Designing a nanobody against a hemerythrin-like protein

The starting design is a 124-residue nanobody that sits against a helical face of its target, a hemerythrin-like metal-binding protein from Maridesulfovibrio.

Target sequence: MTKINPHDPLHTGIGIIDSQHQMFFTLLKKIKDHNFKQNPDGLSDIIDELHLYTLFHFETEEKLLEEYNAPEIEKHKKMHAMMADKIEEYRLHIMTDSCILTEEISIFLENWLVDHIQNTDIKAFASI

Starting nanobody: EVQLVESGGGLVRAGGSLRLSCAASLRISSSSIDAFGWFRQDPGKEREFVAAIWLGDGITSYPDSVKGRFTISKDNARNAVYLQMNNLKPEDTAVYYCAVYDKNPGGGSSRIYWGQGTQVTVSS

In silico complex, binder last:
Amino acid sequence: MTKINPHDPLHTGIGIIDSQHQMFFTLLKKIKDHNFKQNPDGLSDIIDELHLYTLFHFETEEKLLEEYNAPEIEKHKKMHAMMADKIEEYRLHIMTDSCILTEEISIFLENWLVDHIQNTDIKAFASI
Amino acid sequence: EVQLVESGGGLVRAGGSLRLSCAASLRISSSSIDAFGWFRQDPGKEREFVAAIWLGDGITSYPDSVKGRFTISKDNARNAVYLQMNNLKPEDTAVYYCAVYDKNPGGGSSRIYWGQGTQVTVSS
Repeated sequence: MTKINPHDPLHTGIGIIDSQHQMFFTLLKKIKDHNFKQNPDGLSDIIDELHLYTLFHFETEEKLLEEYNAPEIEKHKKMHAMMADKIEEYRLHIMTDSCILTEEISIFLENWLVDHIQNTDIKAFASI
Repeated sequence: EVQLVESGGGLVRAGGSLRLSCAASLRISSSSIDAFGWFRQDPGKEREFVAAIWLGDGITSYPDSVKGRFTISKDNARNAVYLQMNNLKPEDTAVYYCAVYDKNPGGGSSRIYWGQGTQVTVSS
């Protein structure tokens, strides 16, 4: 699967993966747009959703790549594990009321996701 | 190795209540299990988060769509998780999946385990 939609540089060509990536971006937008002053408890709900959805997404992706014996699958899984740990770290910061980090969290996670999709996911799925 | 079996789904009229149960297999290690959760899925859509309970601090989380109506709870003695659903609406109709977040299964990467799902149908 070497084809990429020329109007979507983040498109892997695998429908379920592309749909899950869109949900991930939707959750990141919810974090970025969250008004902590009006709803301080709502941010922790969004972060918990992001955390569990991330694990769901990584498992889906890894199972597909394993099923087709994708090269460098262990390196790919390690990248996922490091990001899952980072999201858990942010969850703990939110629980301690560190609201000034929300924009930084959103920007960091979005940049990571874009880079991971472009430089790792697309290549991995093209090789199978 | 974790197996999850959901029960308690069914048909209910709008405004009614249901209580879902999720029984986990005897092989769950409590030392590596971080959270229990419920997700739901309409046909043709992605799974949607519904509730979570974190084992370390007992904190619960819900999206706005169910907050105040749904309550997640756990029973450590029975190794089970429950979802109490009150004031049900037709838009709550879905297959409900129990989930377990295992941070370090067998020393490996974090993993989420799913049950087979139980159908909830809310008629107007």

Residues are numbered sequentially along each chain, not by an antibody scheme. The target offers a hydrophobic patch, L52, L55 and F56, bordered by H51 and the acidic D45, D48 and E88. The nanobody covers it with framework residues F39, F49 and W114, with W54 from the CDR2 loop, and with Y101 and I112 from CDR3. Around the edge, its K67 and K103 form salt bridges with the target's D45 and E88.

All structures and outcomes here are computed predictions, and none has been tested by experiment. Every replacement is in the nanobody, and each variant is compared with the working design, the best so far, which changes only when a variant improves on it.

1. Q: What does Y101->H in CDR3 do? A: Predicted affinity decreases. The tyrosine lies against the target's H51, L52 and L55, and with histidine the nanobody can no longer be placed reliably. A smaller, more polar ring is probably a poor cover for the leucines.

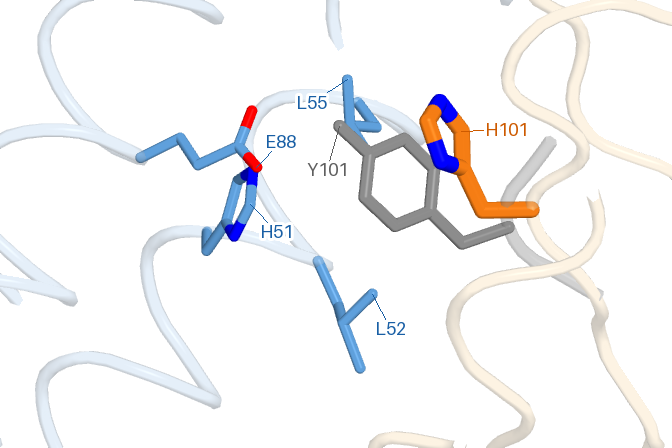
Y101->H overlaid on the earlier pose near target H51, L52, L55 and E88, with the old side chain gray, the new one orange and target residues blue. Dashes in these pictures mark polar contacts in a single prediction; a bond that most other predictions lack is treated as absent in the text.

2. Q: How does D57->L/T60->K/S61->D/S110->Q, spanning CDR2 and CDR3, fare? A: It decreases predicted affinity. The nanobody's D57, T60 and S110 only graze the target, whereas S61 hydrogen-bonds to target D48. An aspartate there could repel D48, but the variant has no dependable pose, and no single replacement can be blamed.

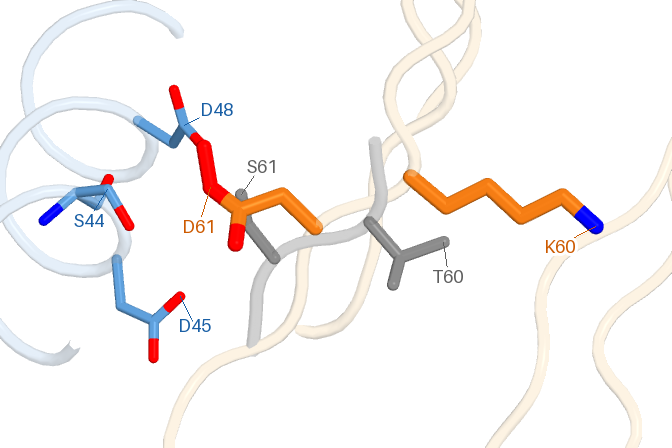
S61->D and T60->K beside target S44, D45 and D48.

3. Q: What follows from I59->F/S61->G/S110->N/R111->W in the same loops? A: Predicted affinity decreases, and the placement becomes uncertain. Tryptophan removes a positive charge near the target's K63, which might seem helpful. However, glycine gives up the serine's bond to target D48, and phenylalanine changes the shape that meets target M95. These effects cannot be separated.

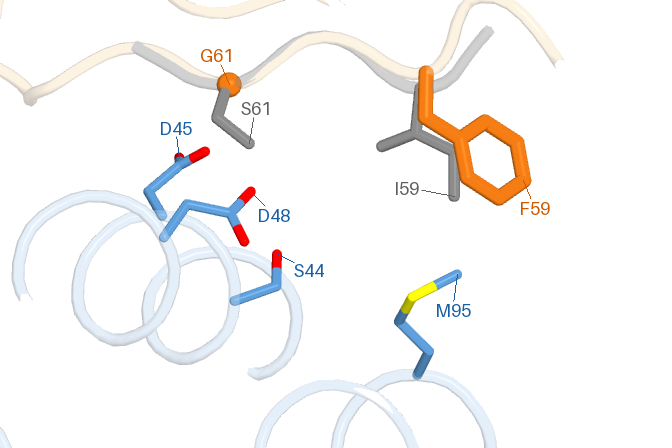
I59->F and S61->G overlaid on the earlier pose, with target S44, D45, D48 and M95.

4. Q: What happens with W54->L in CDR2? A: The result is a decrease in predicted affinity, with no well-defined binding position. Tryptophan spans the target's D48, H51, L52 and R91 and hydrogen-bonds to D48. Leucine is hydrophobic too, but it lacks both the broad ring and the hydrogen-bond donor, either of which may matter.

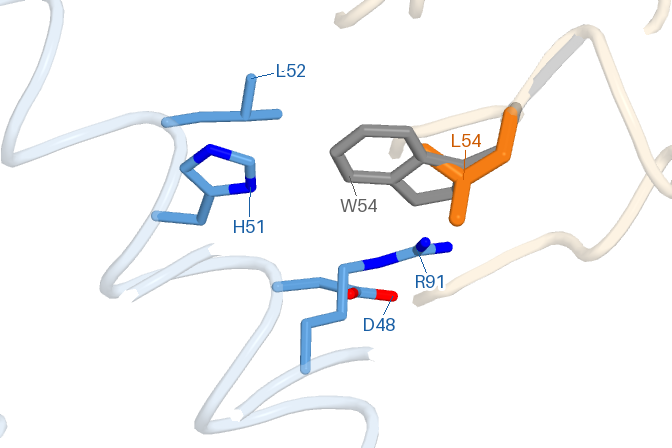
W54->L overlaid on the earlier pose, among target D48, H51, L52 and R91.

5. Q: What is the effect of D34->A in CDR1? A: Predicted affinity is about unchanged. Alanine removes a negative charge near the target's E88 and makes no lasting contact itself. Elsewhere, the nanobody's W114 gains a hydrogen bond to target E59, while its I112 loses contact with target F56. Any relief of repulsion seems small or offset, so D34 stays.

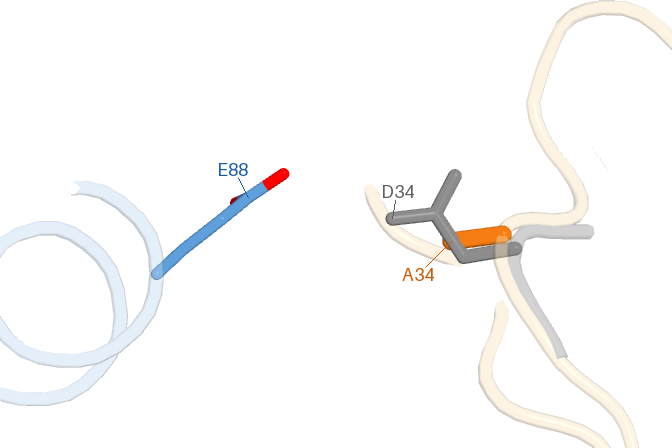
D34->A next to target E88.

6. Q: How does S61->V in CDR2 compare? A: Predicted affinity decreases, and the complex is no longer modelled with confidence. Valine replaces the hydroxyl that bonds to the target's D48 with a branched, nonpolar group. It plausibly crowds the carboxylate while offering it no polar partner.

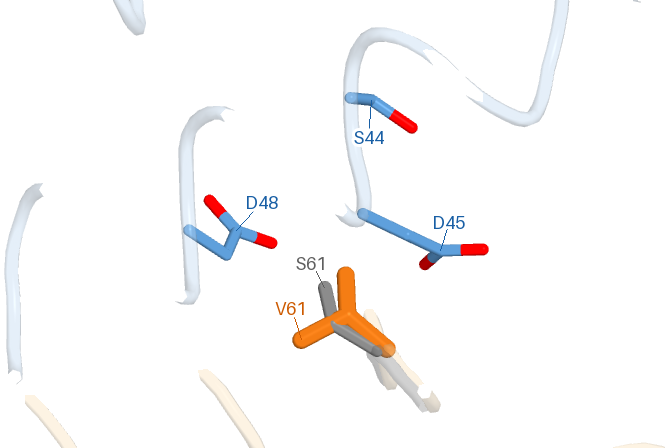
S61->V overlaid on the earlier pose, beside target S44, D45 and D48.

7. Q: What comes of Y101->G/S109->L/I112->V, all in CDR3? A: Predicted affinity decreases, leaving the pose unresolved. Glycine removes the ring over the target's H51, L52 and L55, and valine shortens the side chain on target L55 and F56. The original S109 only brushes target A81. Thinner coverage of the hydrophobic patch is a likely cause, though no replacement is isolated.

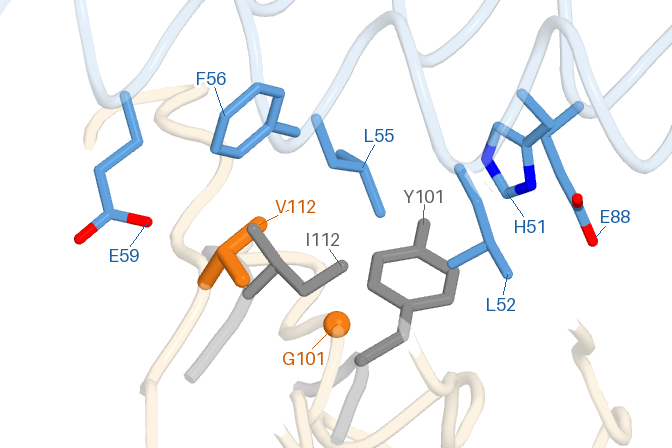
I112->V and Y101->G with target H51, L52, L55, F56, E59 and E88.

8. Q: What about I59->L/T60->E/S61->Y, a consecutive stretch of CDR2? A: This decreases predicted affinity and yields no trustworthy placement. Leucine is a mild change beside the target's M95, but glutamate brings negative charge toward target D45, and tyrosine puts a large ring where serine meets target D48. Repulsion and crowding could both contribute.

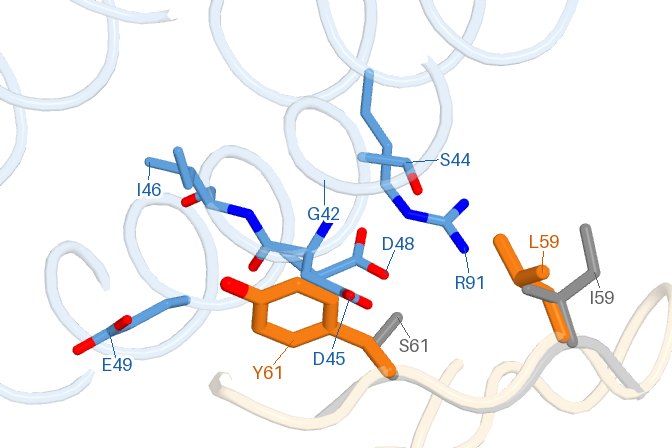
S61->Y and I59->L overlaid on the earlier pose, near target S44, D45, D48, E49 and R91.

9. Q: How does CDR3 respond to Y101->P/K103->L/S109->K? A: Predicted affinity decreases, and no clear arrangement emerges. Proline removes the aromatic cover on the target's leucines and constrains the backbone, while leucine cannot keep K103's salt bridge with target E88. The new lysine, at a position that skims target A81, evidently does not compensate.

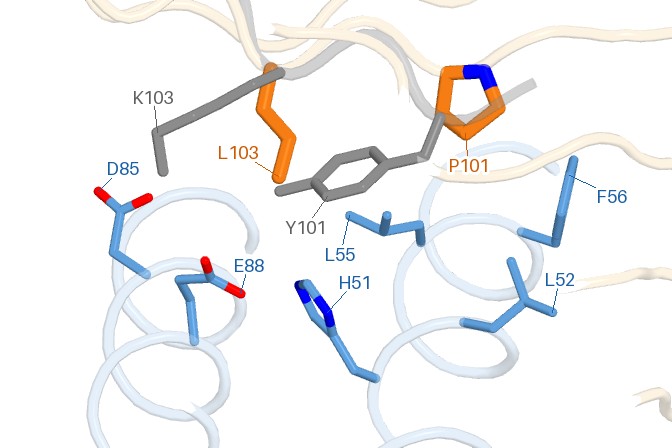
Y101->P and K103->L with target H51, L52, L55, F56, D85 and E88.

10. Q: What does S61->R/Y101->L/R111->K do across CDR2 and CDR3? A: A decrease in predicted affinity follows, with the pose in doubt. Arginine complements the target's D48 in charge but is far longer than the serine bonded there. Leucine lacks the flat ring that meets target H51, L52 and L55, and lysine keeps a like charge near target K63. Poor shape fit may be responsible.

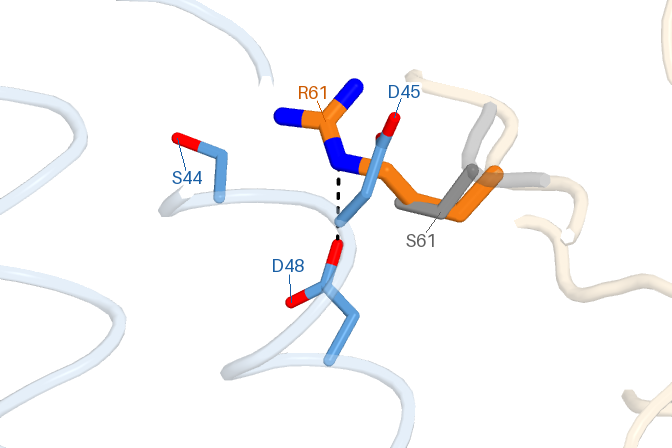
S61->R beside target S44, D45 and D48.

11. Q: What results from W54->Y/D57->G/Y101->R/K103->L in those loops? A: Predicted affinity decreases, and the nanobody finds no convincing position. The variant shrinks the ring at the target's D48 and H51, puts a charge against target L52 and L55, and removes the salt bridge to target E88. Glycine also drops a slight contact with target R91 and M95. Several of these could be costly.

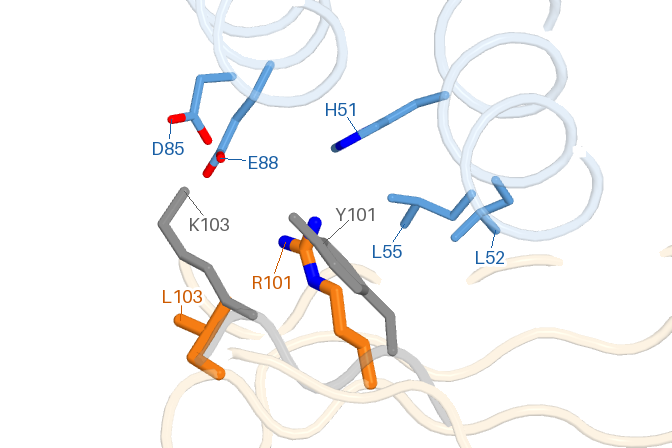
Y101->R and K103->L overlaid on the earlier pose, with target H51, L52, L55, D85 and E88.

12. Q: How does S61->F in CDR2 fare on its own? A: It decreases predicted affinity, and the placement is unreliable. Phenylalanine cannot make the serine's hydrogen bond to the target's D48 and needs much more room. Taken with the valine result, this suggests that the acidic edge suits a small polar side chain here.

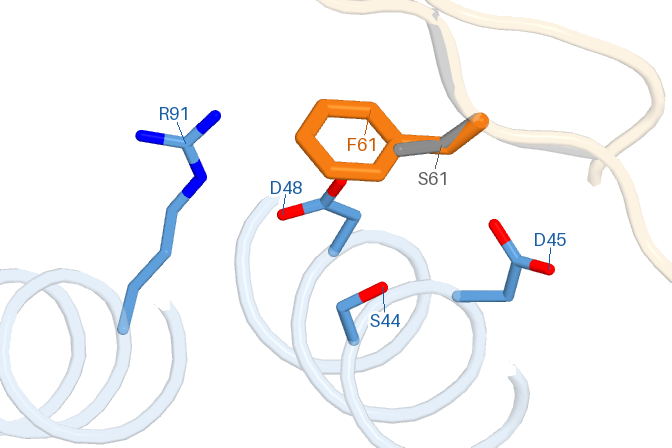
S61->F overlaid on the earlier pose, near target S44, D45, D48 and R91.

13. Q: What is the effect of G56->R/I59->R/Y101->F, in CDR2 and CDR3? A: Predicted affinity increases greatly, and this becomes the working design. Phenylalanine keeps the tyrosine's contacts with the target's L52 and L55 but leaves target H51, which now hydrogen-bonds to the nanobody's D34. R59 rests on target M95 as isoleucine does, and R56 grazes target L92 where glycine makes no lasting contact. Added positive charge may suit this acidic face, and a ring without a hydroxyl may suit the leucines, but the credit belongs to the set.

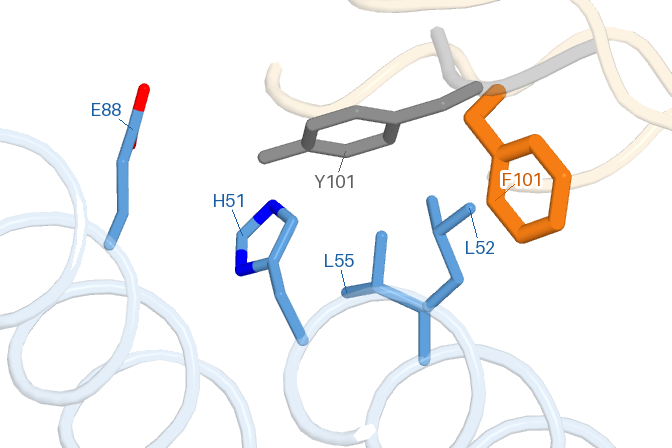
Y101->F among target H51, L52, L55 and E88.

14. Q: What does S110->Y in CDR3 do to this working design? A: Predicted affinity increases, so the tyrosine is carried forward. Serine only brushes the target's E59, whereas tyrosine lies against target L55 and hydrogen-bonds to target E88. A ring with a polar tip seems well matched to this boundary between hydrophobic and acidic surface. The nanobody's G108 also gains a backbone hydrogen bond to target D85, although its D34 loses the bond to H51 and its I112 leaves F56.

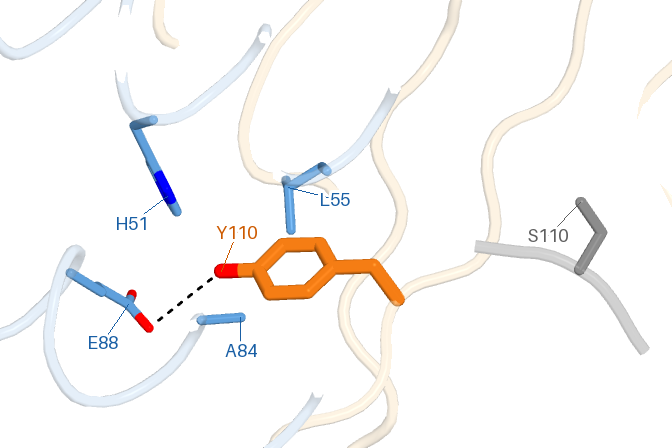
S110->Y, with the earlier nanobody overlaid on the new pose, near target H51, L55, A84 and E88.

15. Q: How does S61->Y/G108->L/Y110->G, in CDR2 and CDR3, compare? A: Predicted affinity decreases sharply, and the nanobody shifts on the target. Y61 trades the serine's hydrogen bond to target D48 for one to E49 and lies along D45, D48 and E49, while the nanobody's F49 loses target E49. L108 only skims target A81, without the backbone bond to D85. G110 gives up target L55 and E88, although the nanobody's I112 regains target F56. Losing Y110 probably contributes, given its benefit alone, and the new contacts do not make up the difference.

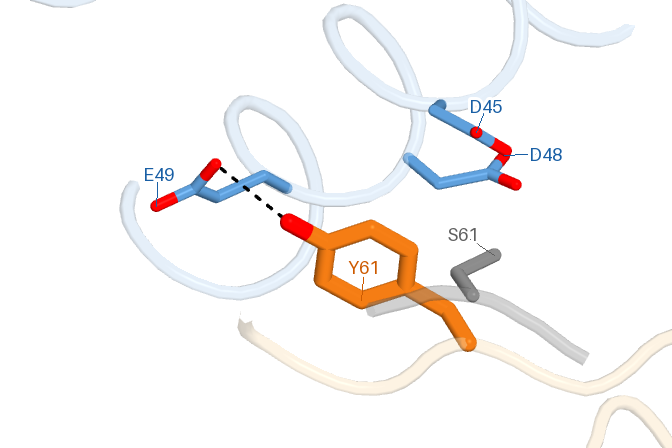
S61->Y beside target D45, D48 and E49.

16. Q: What happens with S109->L alone in CDR3? A: Predicted affinity stays about the same, and the working design keeps its serine. Leucine turns a glancing contact with the target's A81 into a closer one. Covering such a small side chain at the edge of the interface apparently adds little.

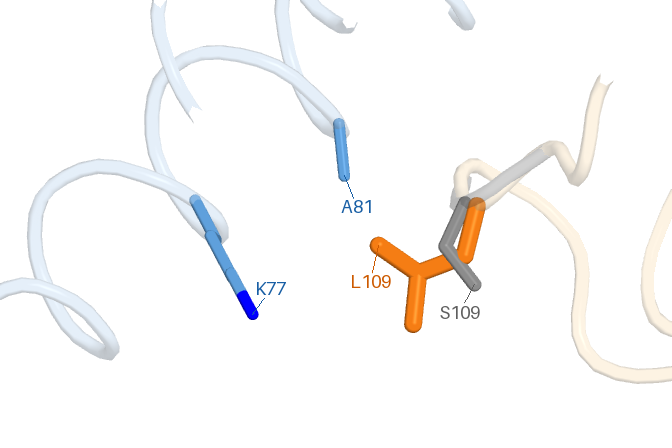
S109->L near target K77 and A81.

17. Q: What comes of A35->I in CDR1 with three CDR3 replacements, together A35->I/G106->R/G107->T/S109->L? A: Predicted affinity increases, and the whole set is kept. I35 presses against the target's L52, which alanine only grazes. L109 moves from target A81 to K77, T107 brushes A81 rather than D85, and R106, like the glycine before it, has no lasting contact. Elsewhere, the nanobody's A52 meets target L52, its W54 hydrogen-bonds to H51 and its R56 forms a salt bridge with E88. Its R47 leaves target F56, and its S61 and G108 lose their hydrogen bonds to D48 and D85. Fuller burial of L52 and the new salt bridge are plausible reasons for the gain, but neither is isolated.

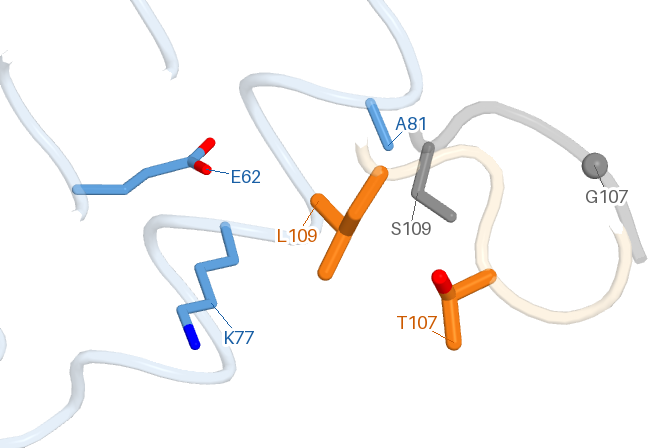
S109->L and G107->T with target E62, K77 and A81.

The best design overall is variant 17, which carries A35->I/G56->R/I59->R/Y101->F/G106->R/G107->T/S109->L/S110->Y. Its interface is modelled with confidence, and its predicted affinity is far above that of the start.

Final nanobody: EVQLVESGGGLVRAGGSLRLSCAASLRISSSSIDIFGWFRQDPGKEREFVAAIWLRDGRTSYPDSVKGRFTISKDNARNAVYLQMNNLKPEDTAVYYCAVFDKNPRTGLYRIYWGQGTQVTVSS

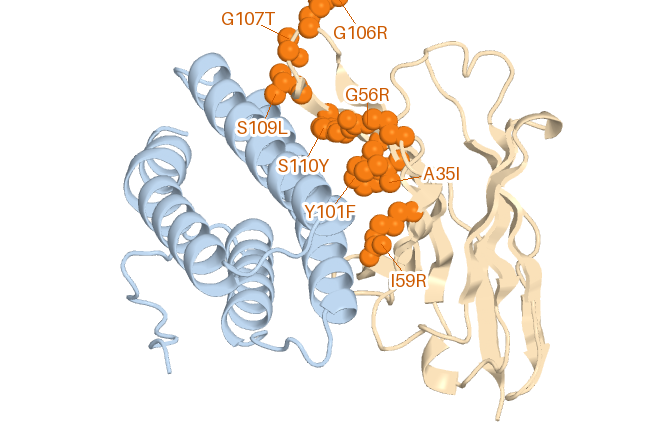
The whole final complex, with the target pale blue, the nanobody pale orange and the side chains that differ from the start as orange spheres.

What the predictions favor against this target is close hydrophobic coverage of its L52, L55 and F56. The nanobody's I35, F49, A52, W54 and F101 surround L52, its F101 and Y110 cover L55, and its F39, I112 and W114 meet F56. Tryptophan is preferred at nanobody position 54, and a six-membered aromatic ring at 101. At 110, tyrosine helps on its own, and its contact with L55 persists in the final model although its bond to E88 does not.

Around that patch, the predictions favor complementary charges. In the final model, the nanobody's R59 pairs with target D45 and D48, its K67 with D45, its R56 with E88, and its K103 with D85 and E88. Its D57 pairs with target R91, which also lies close to the like-charged R59.

Nanobody position 61 is best left as serine. Every variant that changes it has lower predicted affinity, and since its hydrogen bond is absent from the final model, its compact size may matter as much as its hydroxyl. The predictions argue against bulky or nonpolar side chains there, against shrinking W54, and against small or charged residues at 101. Removing the charge at nanobody position 34, or adding leucine at 109 alone, brings no clear predicted gain.